Side-chain replacements in a nanobody against a PqqD family protein

The target is an HPr-rel-A system PqqD family protein from unclassified Bacteroidota, possibly a single domain of it.

Target sequence: MQINKNIAISDSGFLFNPATGESYSLNTTGTELLNLIKEGKTLDEITSIFIEKYDTDKITVEKDYQDFTEVIMQYNLSESDAK

Starting nanobody (both chains are numbered sequentially): EVQLVESGGGLVQAGDSLRLSCTASGRIDSDVVVAWFRQAPGKEREFVSVIRWSDGGTDYADSVRGRFSISADSAKNTVYLQMNSLKPEDTAVYYCAVSRAYVPLVPFTDESFDHWGQGTQVTVSS

Structure prediction before any mutation:
């Protein structure tokens, strides 16, 4: 998935979608997920990175990734229409 | 378990200032945001301001930007909302809320928040 280039991102990690007028907070995990997705990392790569870096497990990382990508797609924050 | 208590509301005149406090009893996870919402009579609850507990990053609804300021004292488990240049349209019950932890993207909507205070009334008269 690719992040929509029209999304405004503040230095403090807040997102604004000008198409919808909606705002969002990224936590540290969300900022890292966003950056890894922008780098083209796969779910498996992201999972391995997070398990090594944090006190967490595969199920938790996969859920967070799923929740993140669903919200990204729901709010038109991605470039992809991934039918 | 977190319980939130708001205080500092009251009746004021247009142009006045108030400072709201929200004190948490219990542990606040560093991976949350704390937000103020408000609900005017007959209206839906709306986002006012947010602070990220981990680093103090802040954001505001456009209707209050430049007039309201959110801050936190983590040692006291307390979040403040400084409200300046109050207008009659700021009249509402103000709620403090804490988000679910370990959510990487938190929309500024009530569904994102698991714990709510009971609210404090702010009334701004002409």
């Amino acid at each position: 998935m690719q992040i929509n280039k029209n999304i405004a991102i503040s230095d403090s990690g807040f997102l604004f979608n000008p198409a919808t007028g909606e705002s969002y907070s990224l936590n540290t995990t969300g900022t890292e997920l966003l950056n890894l997705i922008k780098e083209g990392k796969t779910l498996d790569e992201i999972t391995s990175i997070f398990i090594e870096k944090y006190d967490t497990d595969k199920i938790t990382v996969e859920k967070d990734y799923q929740d993140f990508t669903e919200v990204i797609m729901q709010y038109n924050l991605s470039e992809s229409d991934a039918k | 378990e977190v319980q939130l208590v708001e205080s500092g509301g009251g009746l004021v005149q247009a142009g006045d200032s108030l400072r709201l406090s929200c004190t948490a009893s219990g542990r606040i996870d560093s991976d949350v945001v704390v937000a103020w919402f408000r609900q005017a009579p007959g209206k839906e609850r709306e986002f006012v301001s947010v602070i990220r507990w981990s680093d103090g990053g802040t954001d505001y609804a456009d209707s209050v930007r430049g007039r309201f300021s959110i801050s936190a004292d983590s040692a006291k488990n307390t979040v403040y909302l400084q409200m300046n240049s109050l207008k009659p349209e700021d009249t509402a019950v103000y709620y403090c809320a804490v988000s679910r932890a370990y959510v990487p993207l938190v929309p500024f909507t009530d569904e994102s928040f698991d714990h709510w205070g009971q609210g404090t009334q702010v009334t701004v008269s002409s």

Every structure and binding outcome here is computed rather than measured.

Trial 1. In what direction, if any, do Val50Tyr, Asp59Ser and Pro104Leu move predicted binding?

Result: Downward. In the starting parent, CDR2 residues Val50 and Asp59 rest against target Phe14, while CDR3's Pro104 touches target Phe68 and hydrogen-bonds to Asn27, backbone to backbone. The variant cannot be placed reliably, so the cause is unclear.

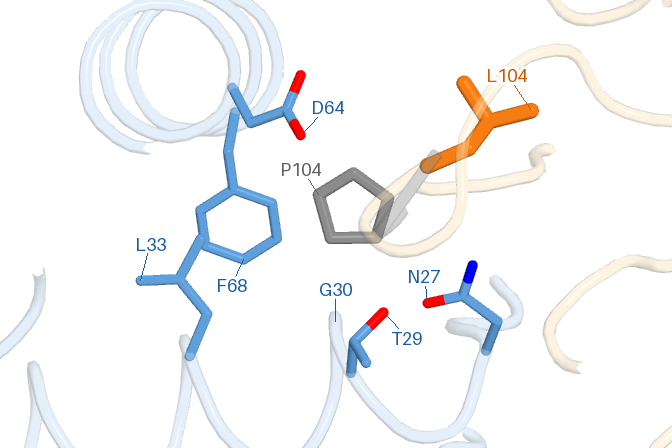
Pro104Leu near target Asn27 and Phe68, with the old side chain gray, the new one orange and target residues blue. These views use one predicted model apiece and draw its polar contacts as dashes; the discussion ignores those that don't recur across predictions.

Trial 2. True or false: with Thr58His, Asp59Asn and Phe108Arg, predicted binding falls below the parent's.

Result: True. Thr58 and Asp59 adjoin target Phe14, and CDR3's Phe108 lies across target Phe14, Ser23, Tyr24 and Ser25. Charged arginine may suit that partly aromatic patch poorly, but the variant's position is uncertain and no replacement is isolated.

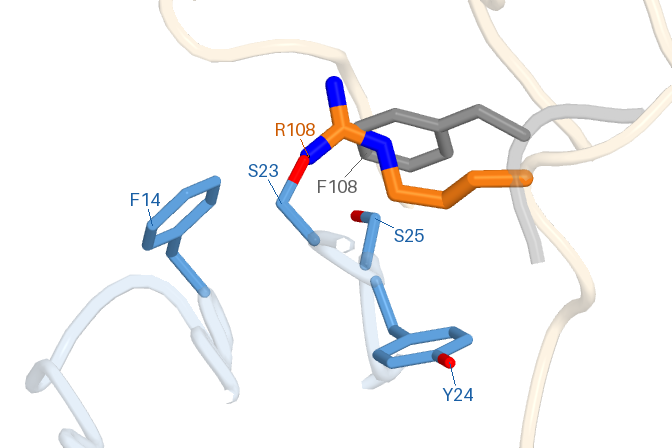
Phe108Arg beside target Phe14, Ser23, Tyr24 and Ser25.

Trial 3. Is the Ser54Trp, Tyr102Ile, Leu105Ile variant predicted to bind worse?

Result: Yes, worse. Ser54 and Tyr102 only graze target Thr28 and Asn27 respectively, while Leu105 nestles among target Tyr24, Leu26 and Val71. No dependable complex emerges to explain the decline.

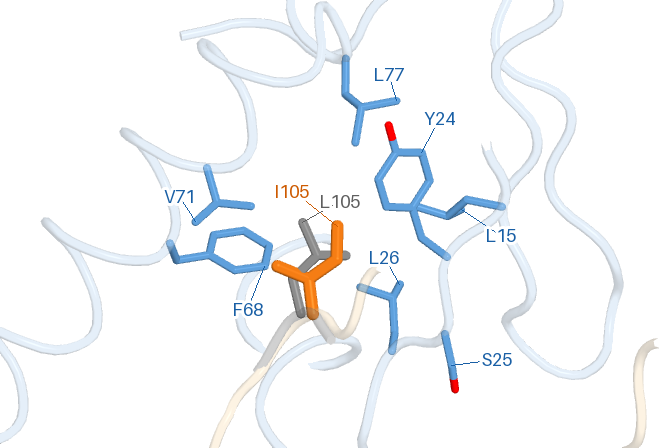
Leu105Ile among target Tyr24, Leu26 and Val71.

Trial 4. Which way, if any, does Pro104Met move predicted binding?

Result: Upward. Methionine keeps proline's backbone bond to target Asn27 and its contact with Phe68, and adds close contact with Asn27, Gly30 and Asp67. Its long, flexible side chain probably covers surface that proline cannot reach. This variant becomes the parent.

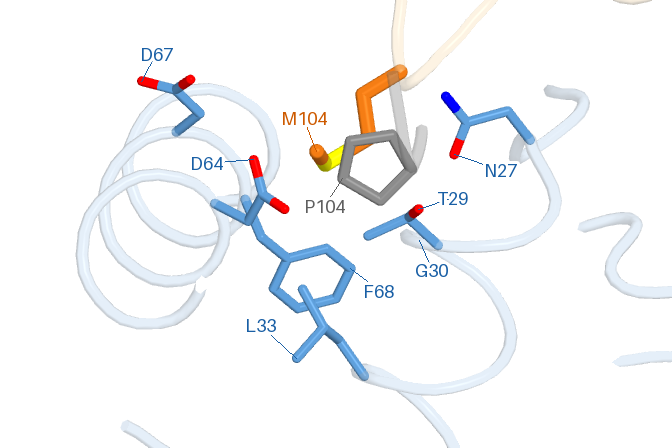
Pro104Met near target Asn27, Gly30, Asp67 and Phe68.

Trial 5. True or false: Val33Tyr, Ser54Gly and Val106Ile weaken predicted binding.

Result: True, greatly. Val33 in CDR1 and Ser54 merely brush target Ser25 and Thr28 respectively, while Val106 pairs its backbone with Ser25. Added bulk might crowd that pairing, but the variant has no trustworthy placement to confirm it.

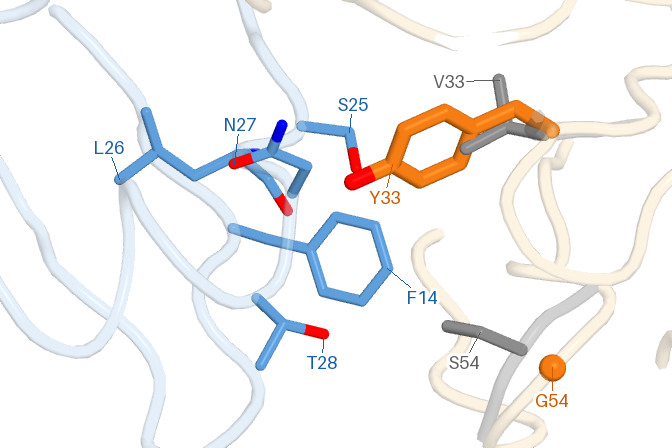
Val33Tyr and Ser54Gly, laid onto the parent's pose, near target Ser25 and Thr28.

Trial 6. Is the Leu105Ile, Pro107Lys variant expected to bind worse?

Result: No, better. Isoleucine keeps leucine's hydrophobic contacts with target Tyr24, Leu26, Val71 and Tyr75. Lysine retains proline's contacts with both tyrosines and reaches target Glu22, whose negative charge plausibly suits it. Binder Met104 also gains target Thr29. Neither replacement earns sole credit, and both carry forward.

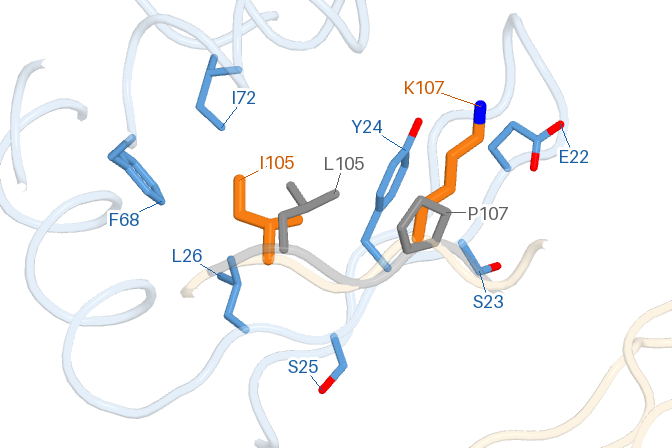
Leu105Ile and Pro107Lys near target Glu22, Tyr24 and Leu26.

Trial 7. Where, if anywhere, do Asp31Ile, Met104Leu and Phe108Leu take predicted binding?

Result: Sharply downward. The parent's Asp31 has no lasting hold on the target, whereas Met104 and Phe108 both contact it broadly. Leucine at 104 also appeared in trial 1, so its branched shape may fit poorly, though both variants are unreliably placed and carry other replacements.

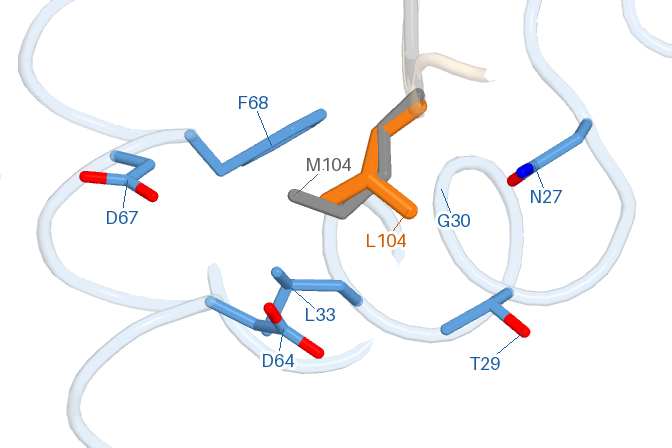
Met104Leu near target Asn27, Thr29, Gly30, Asp64 and Phe68.

Trial 8. True or false: with Val103Asp, Lys107Arg and Phe108Leu, predicted binding falls below the parent's.

Result: False; it improves. Arginine forms a salt bridge with target Glu22, still lies against Tyr24 and Tyr75, and adds a backbone hydrogen bond to Tyr75. Leu108 gives up target Ser25 but keeps Phe14, Tyr24 and the backbone pairing with Ser23. Asp103 loses valine's backbone bond to target Asn27 and sits near the like-charged Asp64, a possible cost. Elsewhere, binder Tyr102 gains a hydrogen bond to target Ser25, and binder Arg52 one to Gly13. The replacements share the credit and all enter the parent.

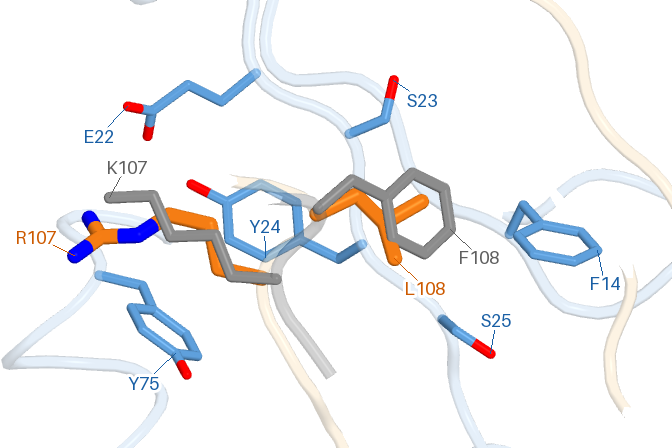
Phe108Leu and Lys107Arg near target Phe14, Glu22, Tyr24 and Tyr75.

Trial 9. Is the Tyr102Pro, Val106Thr variant predicted to bind worse?

Result: Yes, much worse. Proline loses tyrosine's hydrogen bond and contact with target Ser25, while threonine keeps valine's backbone pairing there. Binder Arg52 and Arg107 also lose their bonds to target Gly13 and Tyr75 respectively, suggesting a wider disturbance of the loops.

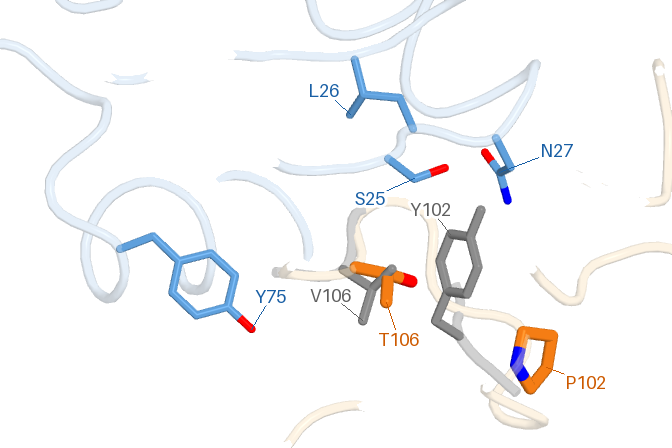
Val106Thr and Tyr102Pro near target Ser25, Leu26 and Asn27.

Trial 10. In what direction, if any, do Ile105Ser and Val106Ile move predicted binding?

Result: Steeply downward. Ile105 fills a hydrophobic pocket formed by target Tyr24, Leu26, Phe68, Val71 and Tyr75; small, polar serine reaches only Phe68. The emptied pocket is the likely cause. Ile106 preserves the backbone pairing with target Ser25, but could contribute, having also appeared in trial 5.

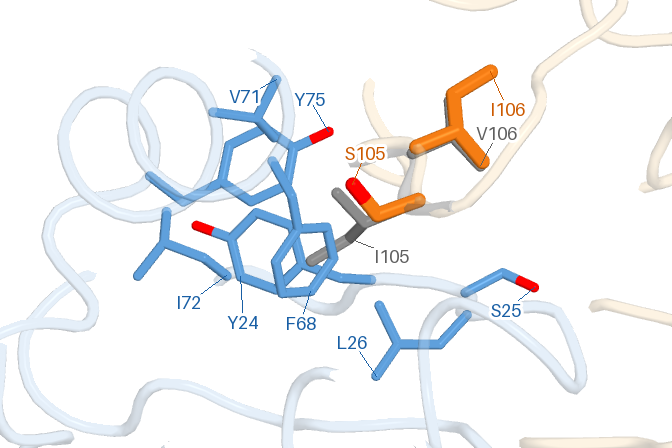
Ile105Ser and Val106Ile near target Tyr24, Ser25, Leu26 and Phe68.

Trial 11. True or false: Ser99His weakens predicted binding.

Result: True. Neither side chain at this CDR3 position consistently meets the target, yet binder Tyr102 loses its hold on target Ser25. The larger histidine may reshape the loop, and new contacts from binder Asp103 and Met104 to target Asn27 apparently fail to compensate.

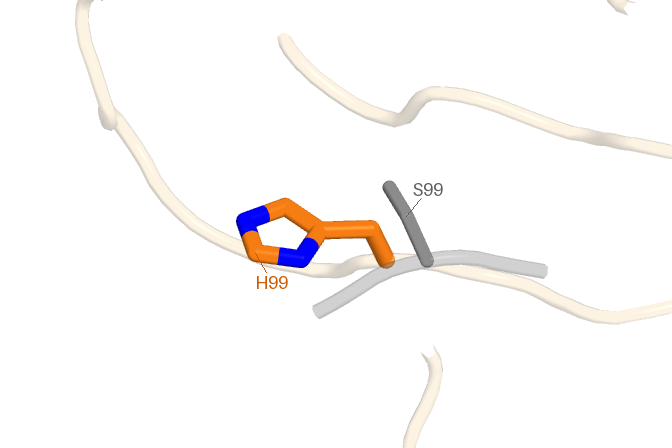
Ser99His, with no target residue close enough to draw.

Trial 12. Is the Tyr102Pro, Arg107Lys variant expected to bind worse?

Result: Yes, worse. Proline again loses target Ser25. Lysine keeps the salt bridge to target Glu22 and the contacts with Tyr24 and Tyr75, but lacks the backbone bond to Tyr75. Both losses may matter.

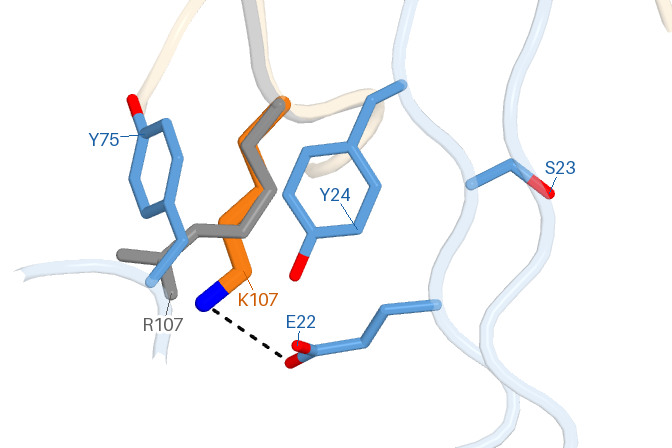
Arg107Lys beside target Glu22, Tyr24 and Tyr75.

Trial 13. Which way, if any, does Arg107Pro move predicted binding?

Result: Downward. Proline still touches target Tyr24 and Tyr75, but has neither the charge to pair with Glu22 nor a backbone NH to donate a hydrogen bond. This lone replacement suggests that arginine's polar interactions add to what contact with the rings provides.

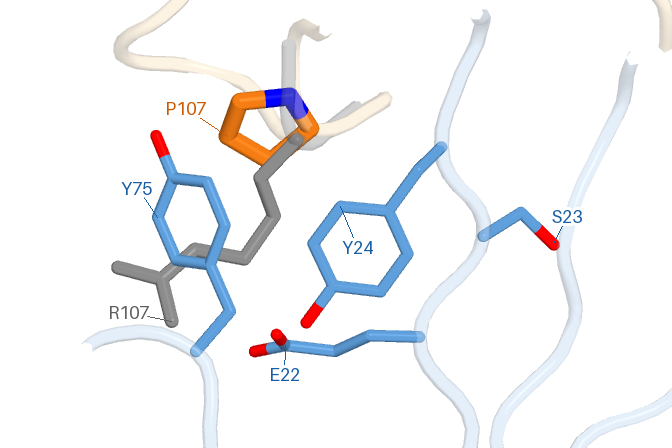
Arg107Pro beside target Glu22, Tyr24 and Tyr75.

Trial 14. True or false: with Val32Ile, predicted binding falls below the parent's.

Result: True. Neither valine nor isoleucine at this CDR1 position stays in touch with the target, so the contacts leave the decline unexplained.

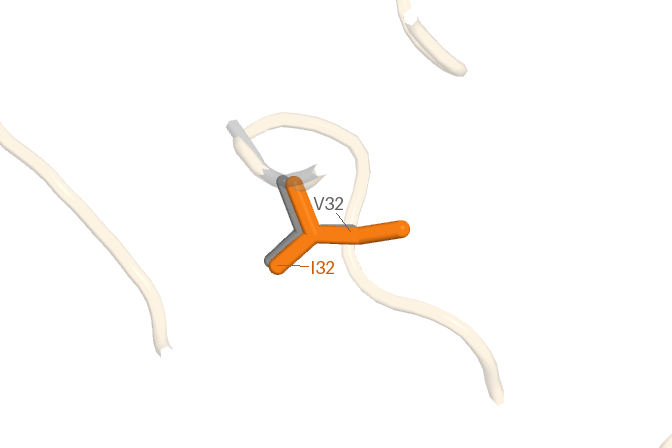
Val32Ile, with no target residue near enough to show.

Trial 15. Is the Arg52Ser variant predicted to bind worse?

Result: Yes, worse. From CDR2, arginine lies against target Phe14 and hydrogen-bonds to Ser25 and the backbones of Ser12, Gly13 and Leu26. Serine loses all of this, presumably because it is too short to reach.

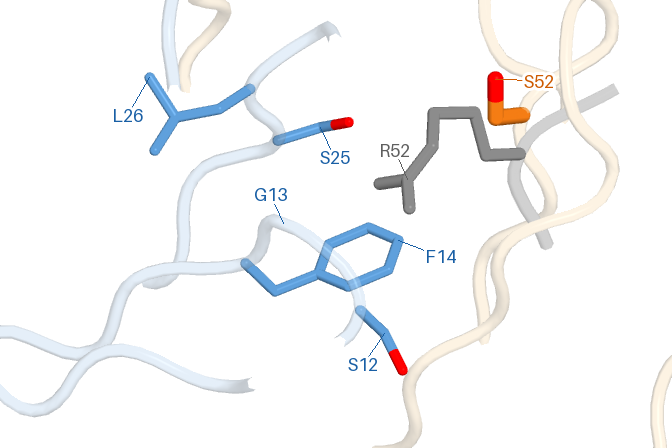
Arg52Ser near target Ser12, Gly13, Phe14, Ser25 and Leu26.

Trial 16. Where, if anywhere, do Met104His and Leu108Val take predicted binding?

Result: Far downward. Histidine keeps most of methionine's contacts, hydrogen-bonds to target Thr29 and reaches Leu33. The shorter valine retains target Ser23 and Tyr24 but loses Phe14, as does binder Arg52. Uncovering Phe14 may explain the drop, although a poor fit of histidine cannot be excluded.

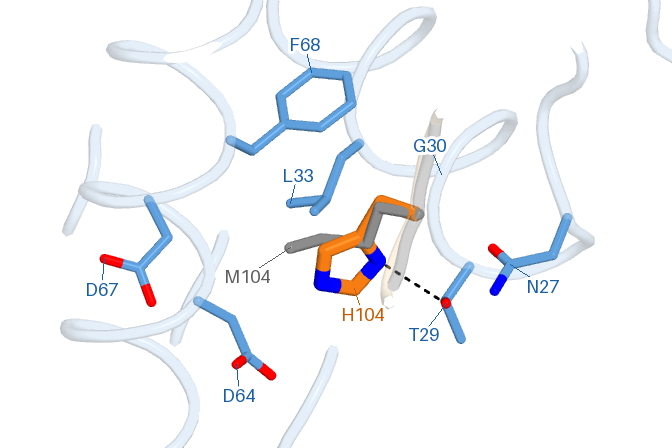
Met104His near target Thr29, Gly30, Leu33 and Phe68.

The best design comes from trial 8. It carries Val103Asp, Pro104Met, Leu105Ile, Pro107Arg and Phe108Leu, has a confidently modelled interface, and is predicted to bind far better than the starting nanobody.

Final sequence: EVQLVESGGGLVQAGDSLRLSCTASGRIDSDVVVAWFRQAPGKEREFVSVIRWSDGGTDYADSVRGRFSISADSAKNTVYLQMNSLKPEDTAVYYCAVSRAYDMIVRLTDESFDHWGQGTQVTVSS

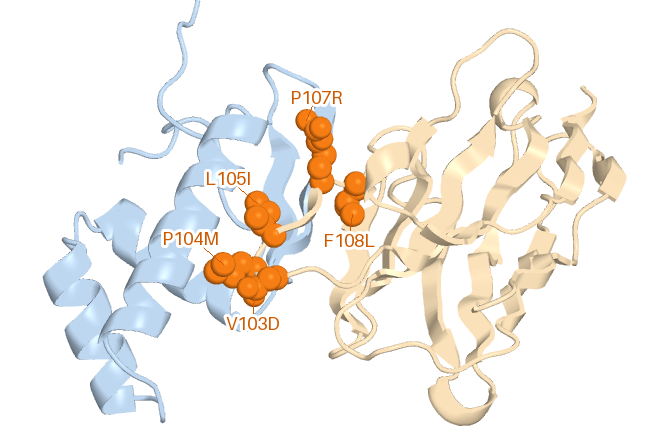
The final complex, with the target pale blue, the binder pale orange and side chains that differ from the start as orange spheres.

The predictions favor a CDR3 whose backbone pairs with target Ser23, Ser25 and Asn27 through binder positions 108, 106 and 104. For side chains, they favor flexible methionine at 104 against target Gly30 and Phe68, a hydrophobe such as isoleucine at 105 in the pocket around target Leu26 and Val71, and arginine at 107 beside target Glu22. Position 108 appears to need a hydrophobe long enough to reach target Phe14, such as leucine or phenylalanine. Binder Arg52 and Tyr102 supply hydrogen bonds around target Ser25, while Asp103 has no demonstrated benefit of its own.

The predictions disfavor serine at 52, proline at 107, and enlarging Val32 or Ser99, even though those two lie off the interface. With less certainty, since they come only in combinations, they also argue against proline at 102, leucine or histidine at 104, serine at 105, isoleucine or threonine at 106, and valine or arginine at 108.